Client: The target is sialate O-acetylesterase from Edwardsiella tarda, possibly one domain of it, and the binder is a nanobody; both chains are numbered sequentially.
Target sequence: MPCARGGSAFTQETWGLSSRTRCDGGRLSLGVATPLYQDLRDRTRAALRHNPDNRLLAVIWMQGEFDLTTAEYAHQPALFQAMVARFRADMADMAPQMAGGRADRVPWICGDTCAYWQTTYPRQYATIYGAYRHCPLPALHFVPLMYDAQGMATPSNAPADDPDNPAMHYYGAASRDASNWTTALRAAHFSAPARRSLIPERLVAAILRHAQLPAETTSG
Starting nanobody, the first parent sequence: QVQLVESGGGLVQAGGSLRLSCAASGFTQDKSIIWWYRQAPGKEREWVAAIDIEFGLTWYADSVKGRFTISRDNAKNTVYLQMNSLKPEDTAVYYCNVAAADEDDELYFYWGQGTQVTVSA

A model of the two together, with the target as the first chain:
């Protein structure tokens, strides 16, 4: 098969922006012009319209890894922050269903990634995840996930190490050679035990800490 | 077709000022982001500043904060980079670029040809 460069722009692992100047290395996975942003917006609005008692409590953002591999990685923070601003503008007319009563008070919970990505792309990680960590937008919060409470790297899988899928040889990962940044000795995904414990525990704690629930319900 | 044209580069003494322009056409600008990059001889291309047209958000690299200001003309289609307190380290070719969707609904980065800025000691 041809490499992911030309054919896999919209998968979670290889999603990014194509460049007319051929600044290859992958494609950035976000931006308000993309179908995925429009889907996020439209599905969120549909869920809120389905029942007027529905509330948007938080947005969980667990993206950034594939953008680390692109030559245009430094574009990502501006694309992300502009997307957050546009999402808030696109939800402004639904303020009664927003936590805190305003779209700009709905927290965005931006999760960290595993140590593999920082080790493999240290400058790119500092740029993209540093911007999540120090974002100037209101109600945007970074959740550290890379280390456990003892300071040890949160466990991540090599492809063959998934206990939920022991017959799978790295489920959905790209190539096993250096040109595709993933090999059997590297672990690009949080382990299944971590995904059932530390990861959701810290994300839920952040949601509970930062979400502003509506003060009351209207009585009929 | 997307077109970006930089202008306003030149030779200036340290401590001086220049204003670069990026004239953009061939795409819907009202929801776009314009970046300025620079590349000095023998160095990698370096991000400098960005502006989001719709919301007026701006971003600056640490090396230029407080000295450079990115802005947009109210008449539209032109983004400016005001460069004050210039240093010899600012010597580079300056590029603007934009991310825009083409007829295939795919998002691409488009770059101008660049404008030379030279800051003499």
């Amino acid at each position: 098969m041809p490499c992911a460069r030309g054919g896999s722009a919209f998968t979670q692992e290889t999603w990014g922006l194509s460049s007319r100047t051929r600044c290859d290395g992958g494609r950035l996975s976000l931006g308000v012009a993309t179908p995925l942003y429009q889907d996020l917006r439209d599905r969120t609005r549909a869920a809120l319209r389905h029942n007027p008692d529905n509330r948007l409590l938080a947005v969980i953002w667990m993206q950034g890894e594939f953008d680390l591999t692109t030559a245009e990685y430094a574009h990502q923070p501006a694309l992300f922050q502009a997307m957050v601003a546009r999402f808030r503008a696109d939800m402004a007319d639904m303020a009664p269903q927003m936590a805190g009563g305003r779209a700009d008070r709905v927290p965005w919970i931006c999760g960290d990634t595993c140590a593999y990505w920082q080790t493999t792309y240290p400058r790119q990680y500092a740029t993209i995840y540093g911007a999540y960590r120090h974002c100037p937008l209101p109600a945007l919060h970074f959740v550290p996930l890379m280390y456990d409470a003892q300071g040890m790297a949160t466990p991540s899988n090599a492809p063959a190490d998934d206990p939920d899928n022991p017959a799978m040889h790295y489920y959905g990962a790209a190539s096993r050679d250096a040109s595709n940044w993933t090999t059997a000795l590297r672990a690009a995904h949080f382990s299944a035990p971590a995904r059932r414990s530390l990861i959701p525990e810290r994300l839920v704690a952040a949601i509970l800490r930062h979400a502003q629930l509506p003060a009351e319900t209207t009585s009929g | 077709q997307v077109q970006l044209v930089e202008s306003g580069g030149g030779l200036v003494q340290a401590g001086g000022s220049l204003r670069l322009s990026c004239a953009a056409s061939g795409f819907t600008q009202d929801k776009s982001i314009i970046w300025w990059y620079r590349q000095a001889p023998g160095k990698e291309r370096e991000w400098v500043a960005a502006i989001d047209i719709e919301f007026g958000l701006t971003w600056y690299a640490d090396s230029v904060k407080g000295r450079f200001t990115i802005s947009r003309d109210n008449a539209k289609n032109t983004v400016y980079l005001q460069m004050n307190s210039l240093k010899p380290e600012d010597t580079a070719v300056y590029y603007c670029n934009v991310a825009a969707a083409d007829e295939d609904d795919e998002l691409y980065f488009y770059w101008g040809q660049g404008t030379q800025v030279t800051v003499s000691a």
The structures, and whether each change helps or hurts binding, come from computer prediction, and no experiment has confirmed them. The first round is Y110Q, in CDR3. What does it do?

Consultant: It ranks far worse, so the parent sequence stays as it is. Tyr110 only grazes the target's Arg20, and with Gln110 the model no longer settles on a reliable placement. Gln lacks the aromatic ring, which may matter, but so light a contact doesn't explain so large a drop.

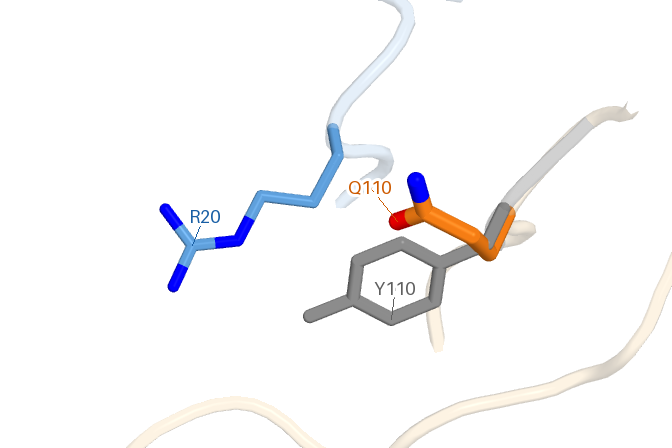
Y110Q, laid onto the earlier design's pose, with the old side chain in gray, the new one in orange and the target's Arg20 in blue. Here and below, any dashes link polar atoms that lie close in one sampled model; only those that persist from model to model count as bonds in the text.

Client: The next round combines K31I in CDR1, F55L in CDR2 and Y108R in CDR3. How does it fare?

Consultant: The predicted effect is negative, though less severe, and nothing is carried forward. Lys31 loses its contact with the target's Arg86. Leu55 keeps Ala85 and Arg86 but loses Ala89, as expected of a smaller side chain. Arg108 comes only lightly against the target's Arg27, a like charge that probably offers little. The binder also shifts, and its Leu107 gains Thr34 and Leu79. The round can't say which change costs most.

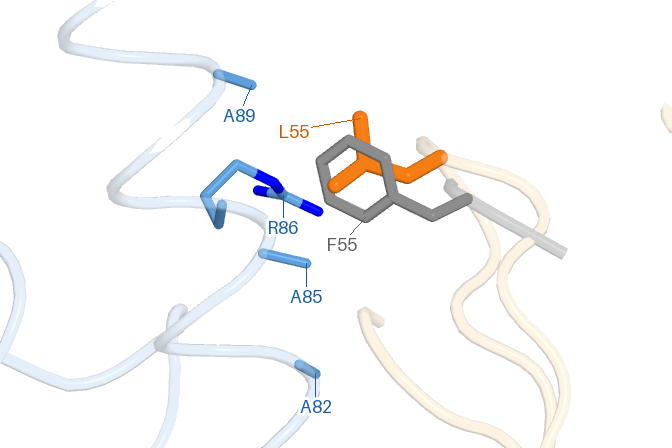
F55L beside the target's Ala82, Ala85, Arg86 and Ala89.

Client: Now three changes in CDR3: E106A, F109L and Y110P. What is the prediction?

Consultant: Together they are expected to reduce affinity by a large margin, so the parent sequence is kept. In the parent, Glu106 forms a salt bridge with the target's Arg27, and Phe109 lies against Leu17, Leu28, Glu72 and His75. Ala can't carry the charge and Leu has no ring, which plausibly hurts. The variant's own contacts can't be read, because its predicted placement is unreliable, and the three effects can't be separated.

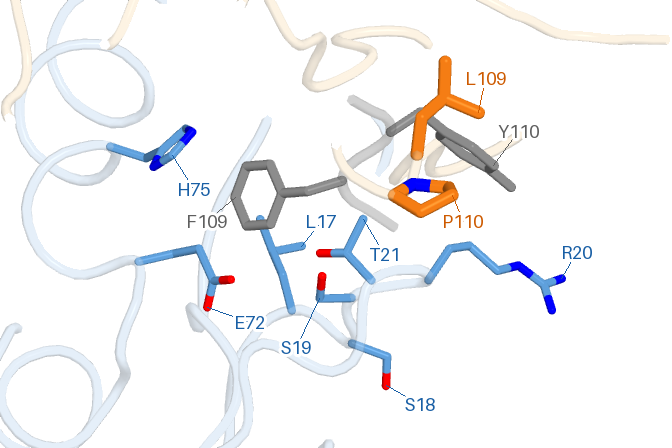
F109L and Y110P, laid onto the earlier design's pose, near the target's Leu17, Arg20, Glu72 and His75.

Client: What about F55L with two CDR3 changes, N97T and L107Y?

Consultant: That ranks far worse, and the parent sequence is unchanged. Phe55 covers the target's Ala85, Arg86 and Ala89, Asn97 hydrogen-bonds to His75, and Leu107 lightly meets Thr34. Leu55 again offers a smaller surface, a possible part of the loss. No dependable arrangement emerges for the variant, so blame can't be divided.

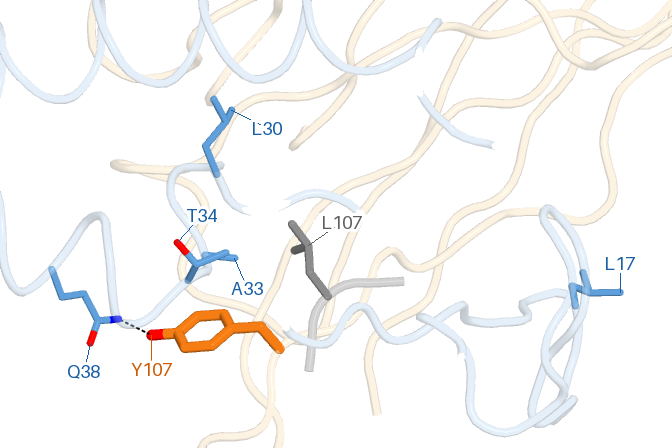
L107Y near the target's Leu17, Leu30, Ala33, Thr34 and Gln38.

Client: The next round keeps F55L and Y108R but pairs them with I33F in CDR1. Does the outcome differ?

Consultant: The predicted effect is strongly negative, and none of the three is adopted. Ile33 sits against the target's Ala78, Leu79 and Ala82. Phe is also nonpolar but bulkier, so it may not fit that space. That is only a suspicion, since the new contacts can't be trusted and the other two changes were already present in a losing combination.

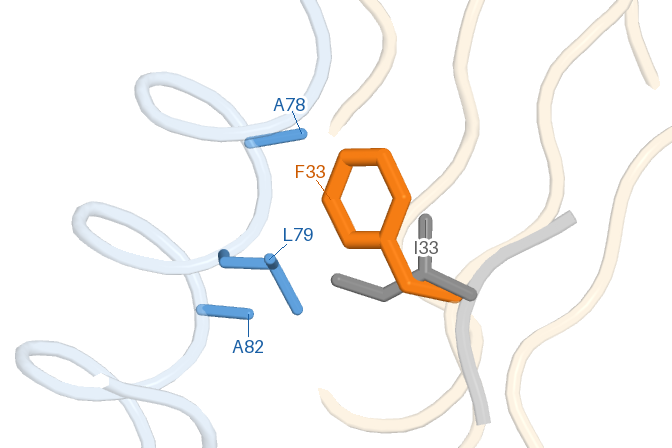
I33F, laid onto the earlier design's pose, beside the target's Ala78, Leu79 and Ala82.

Client: And L57N in CDR2 with N97F and L107I in CDR3?

Consultant: Affinity is expected to fall sharply, so the parent sequence stands. Leu57 makes light contact with the target's Gln81, Ala82 and Ala85, and Asn is more polar than that mostly nonpolar patch seems to favor. Phe97 can't replace the side-chain hydrogen bonding of Asn97, which faces His75. Either could contribute, as could L107I, but the model gives no firm view of the result.

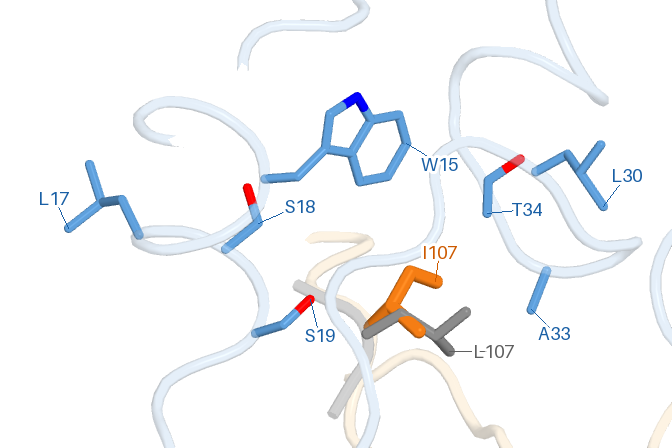
L107I near the target's Trp15, Leu17, Leu30, Ala33 and Thr34.

Client: Take a single change in CDR2: E54R. What happens?

Consultant: It ranks far worse and is not kept. Glu54 forms a salt bridge with the target's Arg86. Arg54 would set positive charge against positive charge, the likeliest reason for the loss. Although the variant has no trustworthy pose, this change was made alone, so the predicted penalty belongs to it.

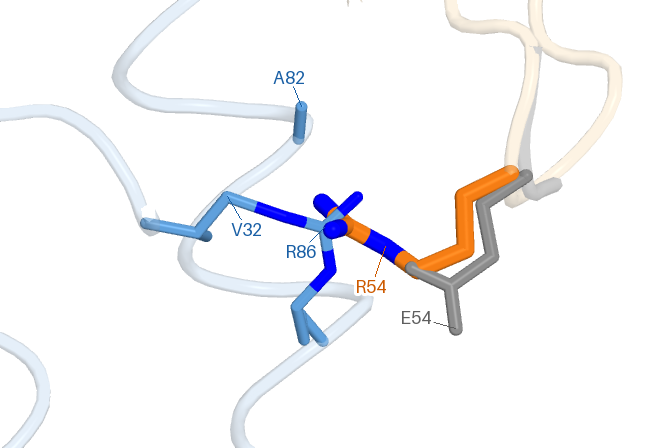
E54R, laid onto the earlier design's pose, beside the target's Val32, Ala82 and Arg86.

Client: K31E and F55W both face that same Arg86. How do they do together?

Consultant: The predicted effect is negative, and large; the parent sequence carries on. An acid at position 31 could in principle suit Arg86 better than Lys does, and Trp keeps an aromatic ring at 55. Simple charge matching therefore doesn't explain the result. Trp's extra bulk might, but the variant is not placed confidently enough to tell.

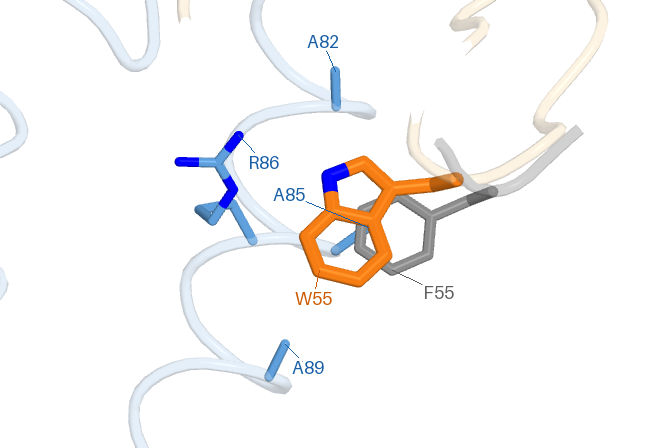
F55W beside the target's Ala82, Ala85, Arg86 and Ala89.

Client: Next come L57E in CDR2 and Y108N and F109W in CDR3. What is predicted?

Consultant: A far worse ranking, leaving the parent sequence untouched. Glu57 would put charge where Leu57 lightly touches Gln81 and two alanines. Trp109 is larger than the Phe that lies against the target's Leu17, Leu28, Glu72 and His75. Tyr108 has no steady contact to lose. Poor fit at 57 or 109 is plausible, but the round doesn't isolate either.

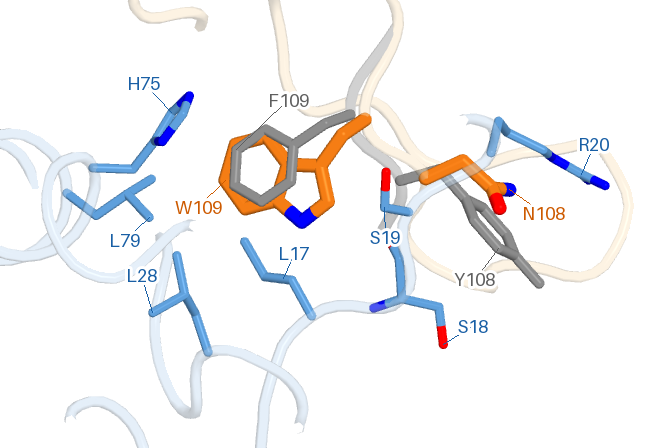
F109W and Y108N, laid onto the earlier design's pose, near the target's Leu17, Arg20, Leu28, His75 and Leu79.

Client: Back to position 110, with Y110D alone. Does an acid near the target's Arg20 work?

Consultant: No, it is expected to reduce affinity greatly, and Tyr110 remains. Opposite charge near Arg20 evidently isn't enough in the model. Gln and Asp, each tried alone, both lack Tyr's aromatic ring, so the ring may be what counts. The slight contact with Arg20 still leaves the size of the loss unexplained.

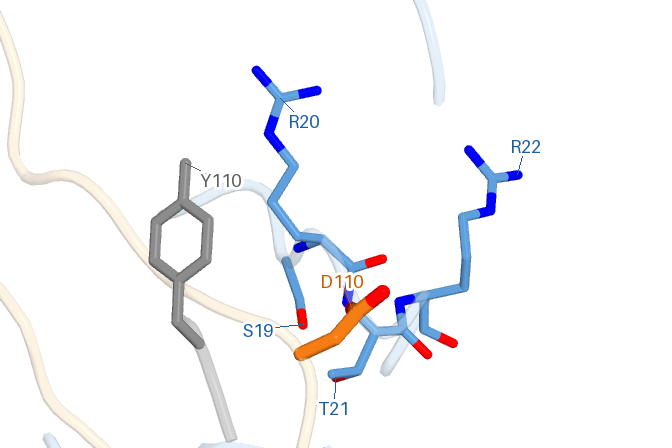
Y110D, laid onto the earlier design's pose, near the target's Ser19, Arg20, Thr21 and Arg22.

Client: Now K31I in CDR1, T58I in CDR2 and Y108E in CDR3. Where does that land?

Consultant: It ranks better, so all three changes enter the parent sequence. Glu108 forms a salt bridge with the target's Arg27, where Tyr108 had no steady contact; pairing opposite charges is a likely source of the gain. Ile31 gives up Lys31's contact with Arg86, and Ile58 touches nothing steadily, as Thr58 did before it. The binder also shifts, bringing Asp105 against Pro35, so the credit remains shared.

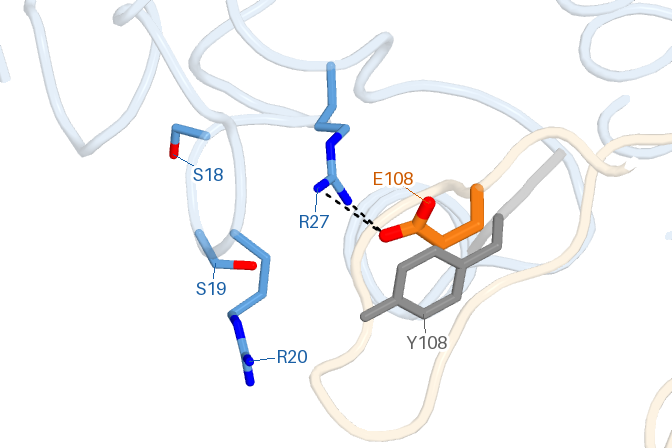
Y108E near the target's Ser18, Ser19, Arg20 and Arg27.

Client: On that new parent sequence, try F55L in CDR2 with D102Y and L107V in CDR3.

Consultant: The predicted effect is strongly negative, and the parent sequence keeps its Phe55, Asp102 and Leu107. Phe55 still covers Ala85, Arg86 and Ala89, while Leu107 now rests on the target's Leu28 and Thr34. Leu55 and Val107 are both smaller, which may weaken this packing. Asp102 has no steady contact here, and the uncertain pose leaves the three effects tangled.

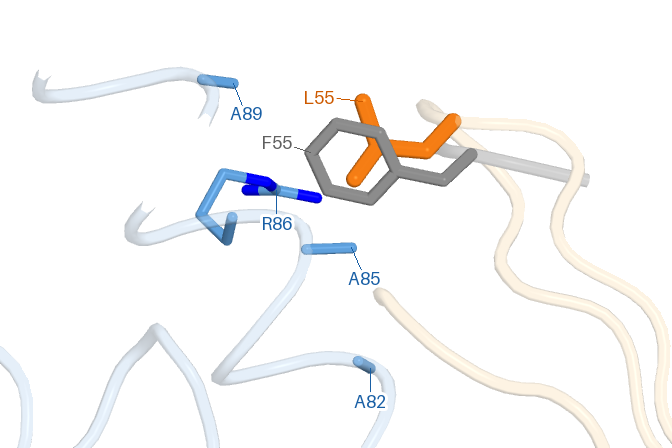
F55L, on the updated parent, beside the target's Ala82, Ala85, Arg86 and Ala89.

Client: What of I31H in CDR1 with E108D in CDR3?

Consultant: This pair is expected to enhance affinity, and both changes are carried forward. His31 makes no steady contact, and neither did Ile31. Asp108 keeps the negative charge but loses the steady bridge to Arg27; the binder's Asp102 now bridges that arginine instead, and Leu107 gains Leu79. Those new contacts may account for the improvement, though neither change can claim it alone.

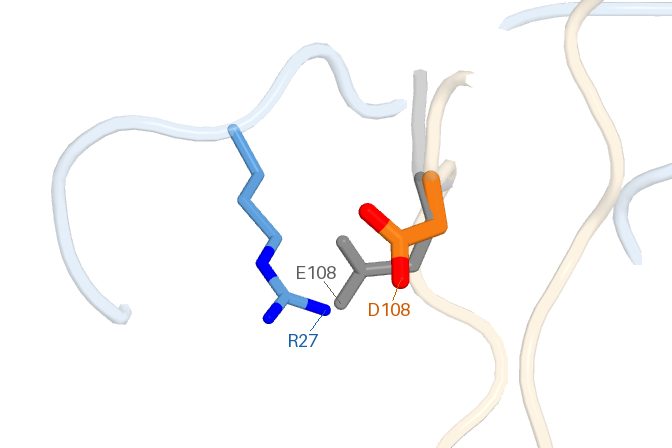
E108D near the target's Arg27.

Client: And D105G, a single change in CDR3?

Consultant: It ranks better, and Gly105 joins the parent sequence. Asp105 was set against the target's Pro35, a nonpolar residue that gives its charge no partner. Gly105 touches the area only lightly, while the backbone of Leu107 gains a hydrogen bond with the backbone of the target's Leu28. Leu57 loses its packing on Gln81. Removing an unpaired charge may help, and here the benefit belongs to one change.

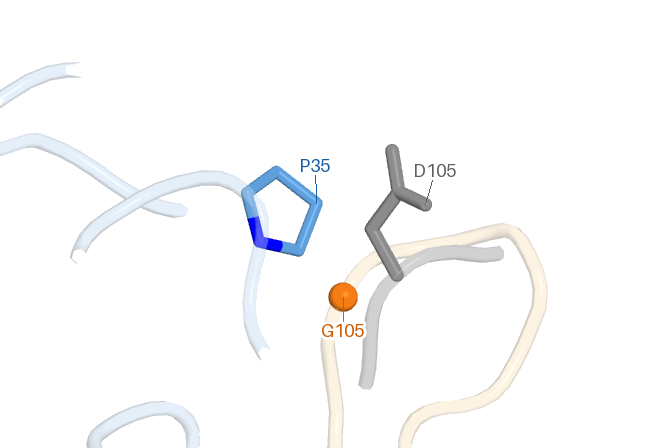
D105G beside the target's Pro35.

Client: Which design finishes on top, and how does it differ from the start?

Consultant: The last parent sequence does, and it ranks far better than the start. It carries K31H, T58I, D105G and Y108D.
Final nanobody: QVQLVESGGGLVQAGGSLRLSCAASGFTQDHSIIWWYRQAPGKEREWVAAIDIEFGLIWYADSVKGRFTISRDNAKNTVYLQMNSLKPEDTAVYYCNVAAADEDGELDFYWGQGTQVTVSA

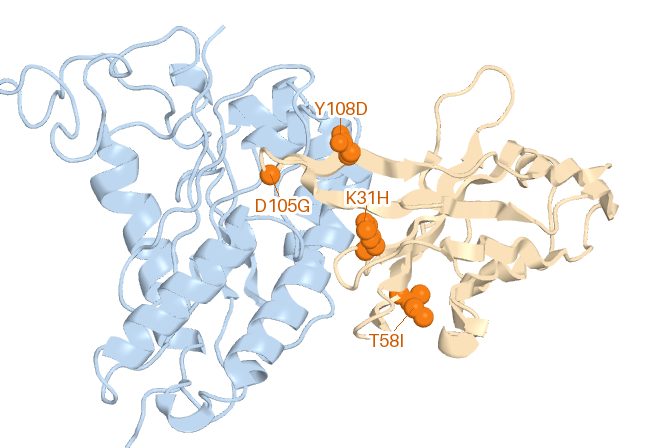
The whole final complex, with the target in pale blue, the binder in pale orange and the side chains that differ from the start as orange spheres.

Client: So what does this target want from a binder?

Consultant: The predictions favor acids facing its arginines. In the final model, Glu54 pairs with Arg86, Asp104 with Arg20, and Asp102, Glu106 and Asp108 with Arg27. Reversing the charge at 54 is heavily penalized on its own. At 108, both acids appear in improved designs, while Arg and Asn appear only in losing combinations.

Between those charges, the target's nonpolar surface favors a matching one. Ile33 and Trp35 cover Ala78 and Leu79, Phe55 covers Ala85 and Ala89, Leu107 meets Leu28 and Leu79, and Phe109 meets Leu28 and His75. Every replacement tried at 33, 55, 107 or 109 ranks worse, but always alongside other changes, so keeping these residues is cautious advice. The same caution covers Asn97, which hydrogen-bonds to His75.

Keep Tyr110: Gln and Asp each fail there alone, for reasons the contacts don't show. At 105, small, uncharged Gly is favored over Asp. Position 31 needs no steady contact in the improved designs, so it looks more tolerant, though it was never tested alone. Above all, avoid positive charge facing Arg86, and be wary of it near Arg27.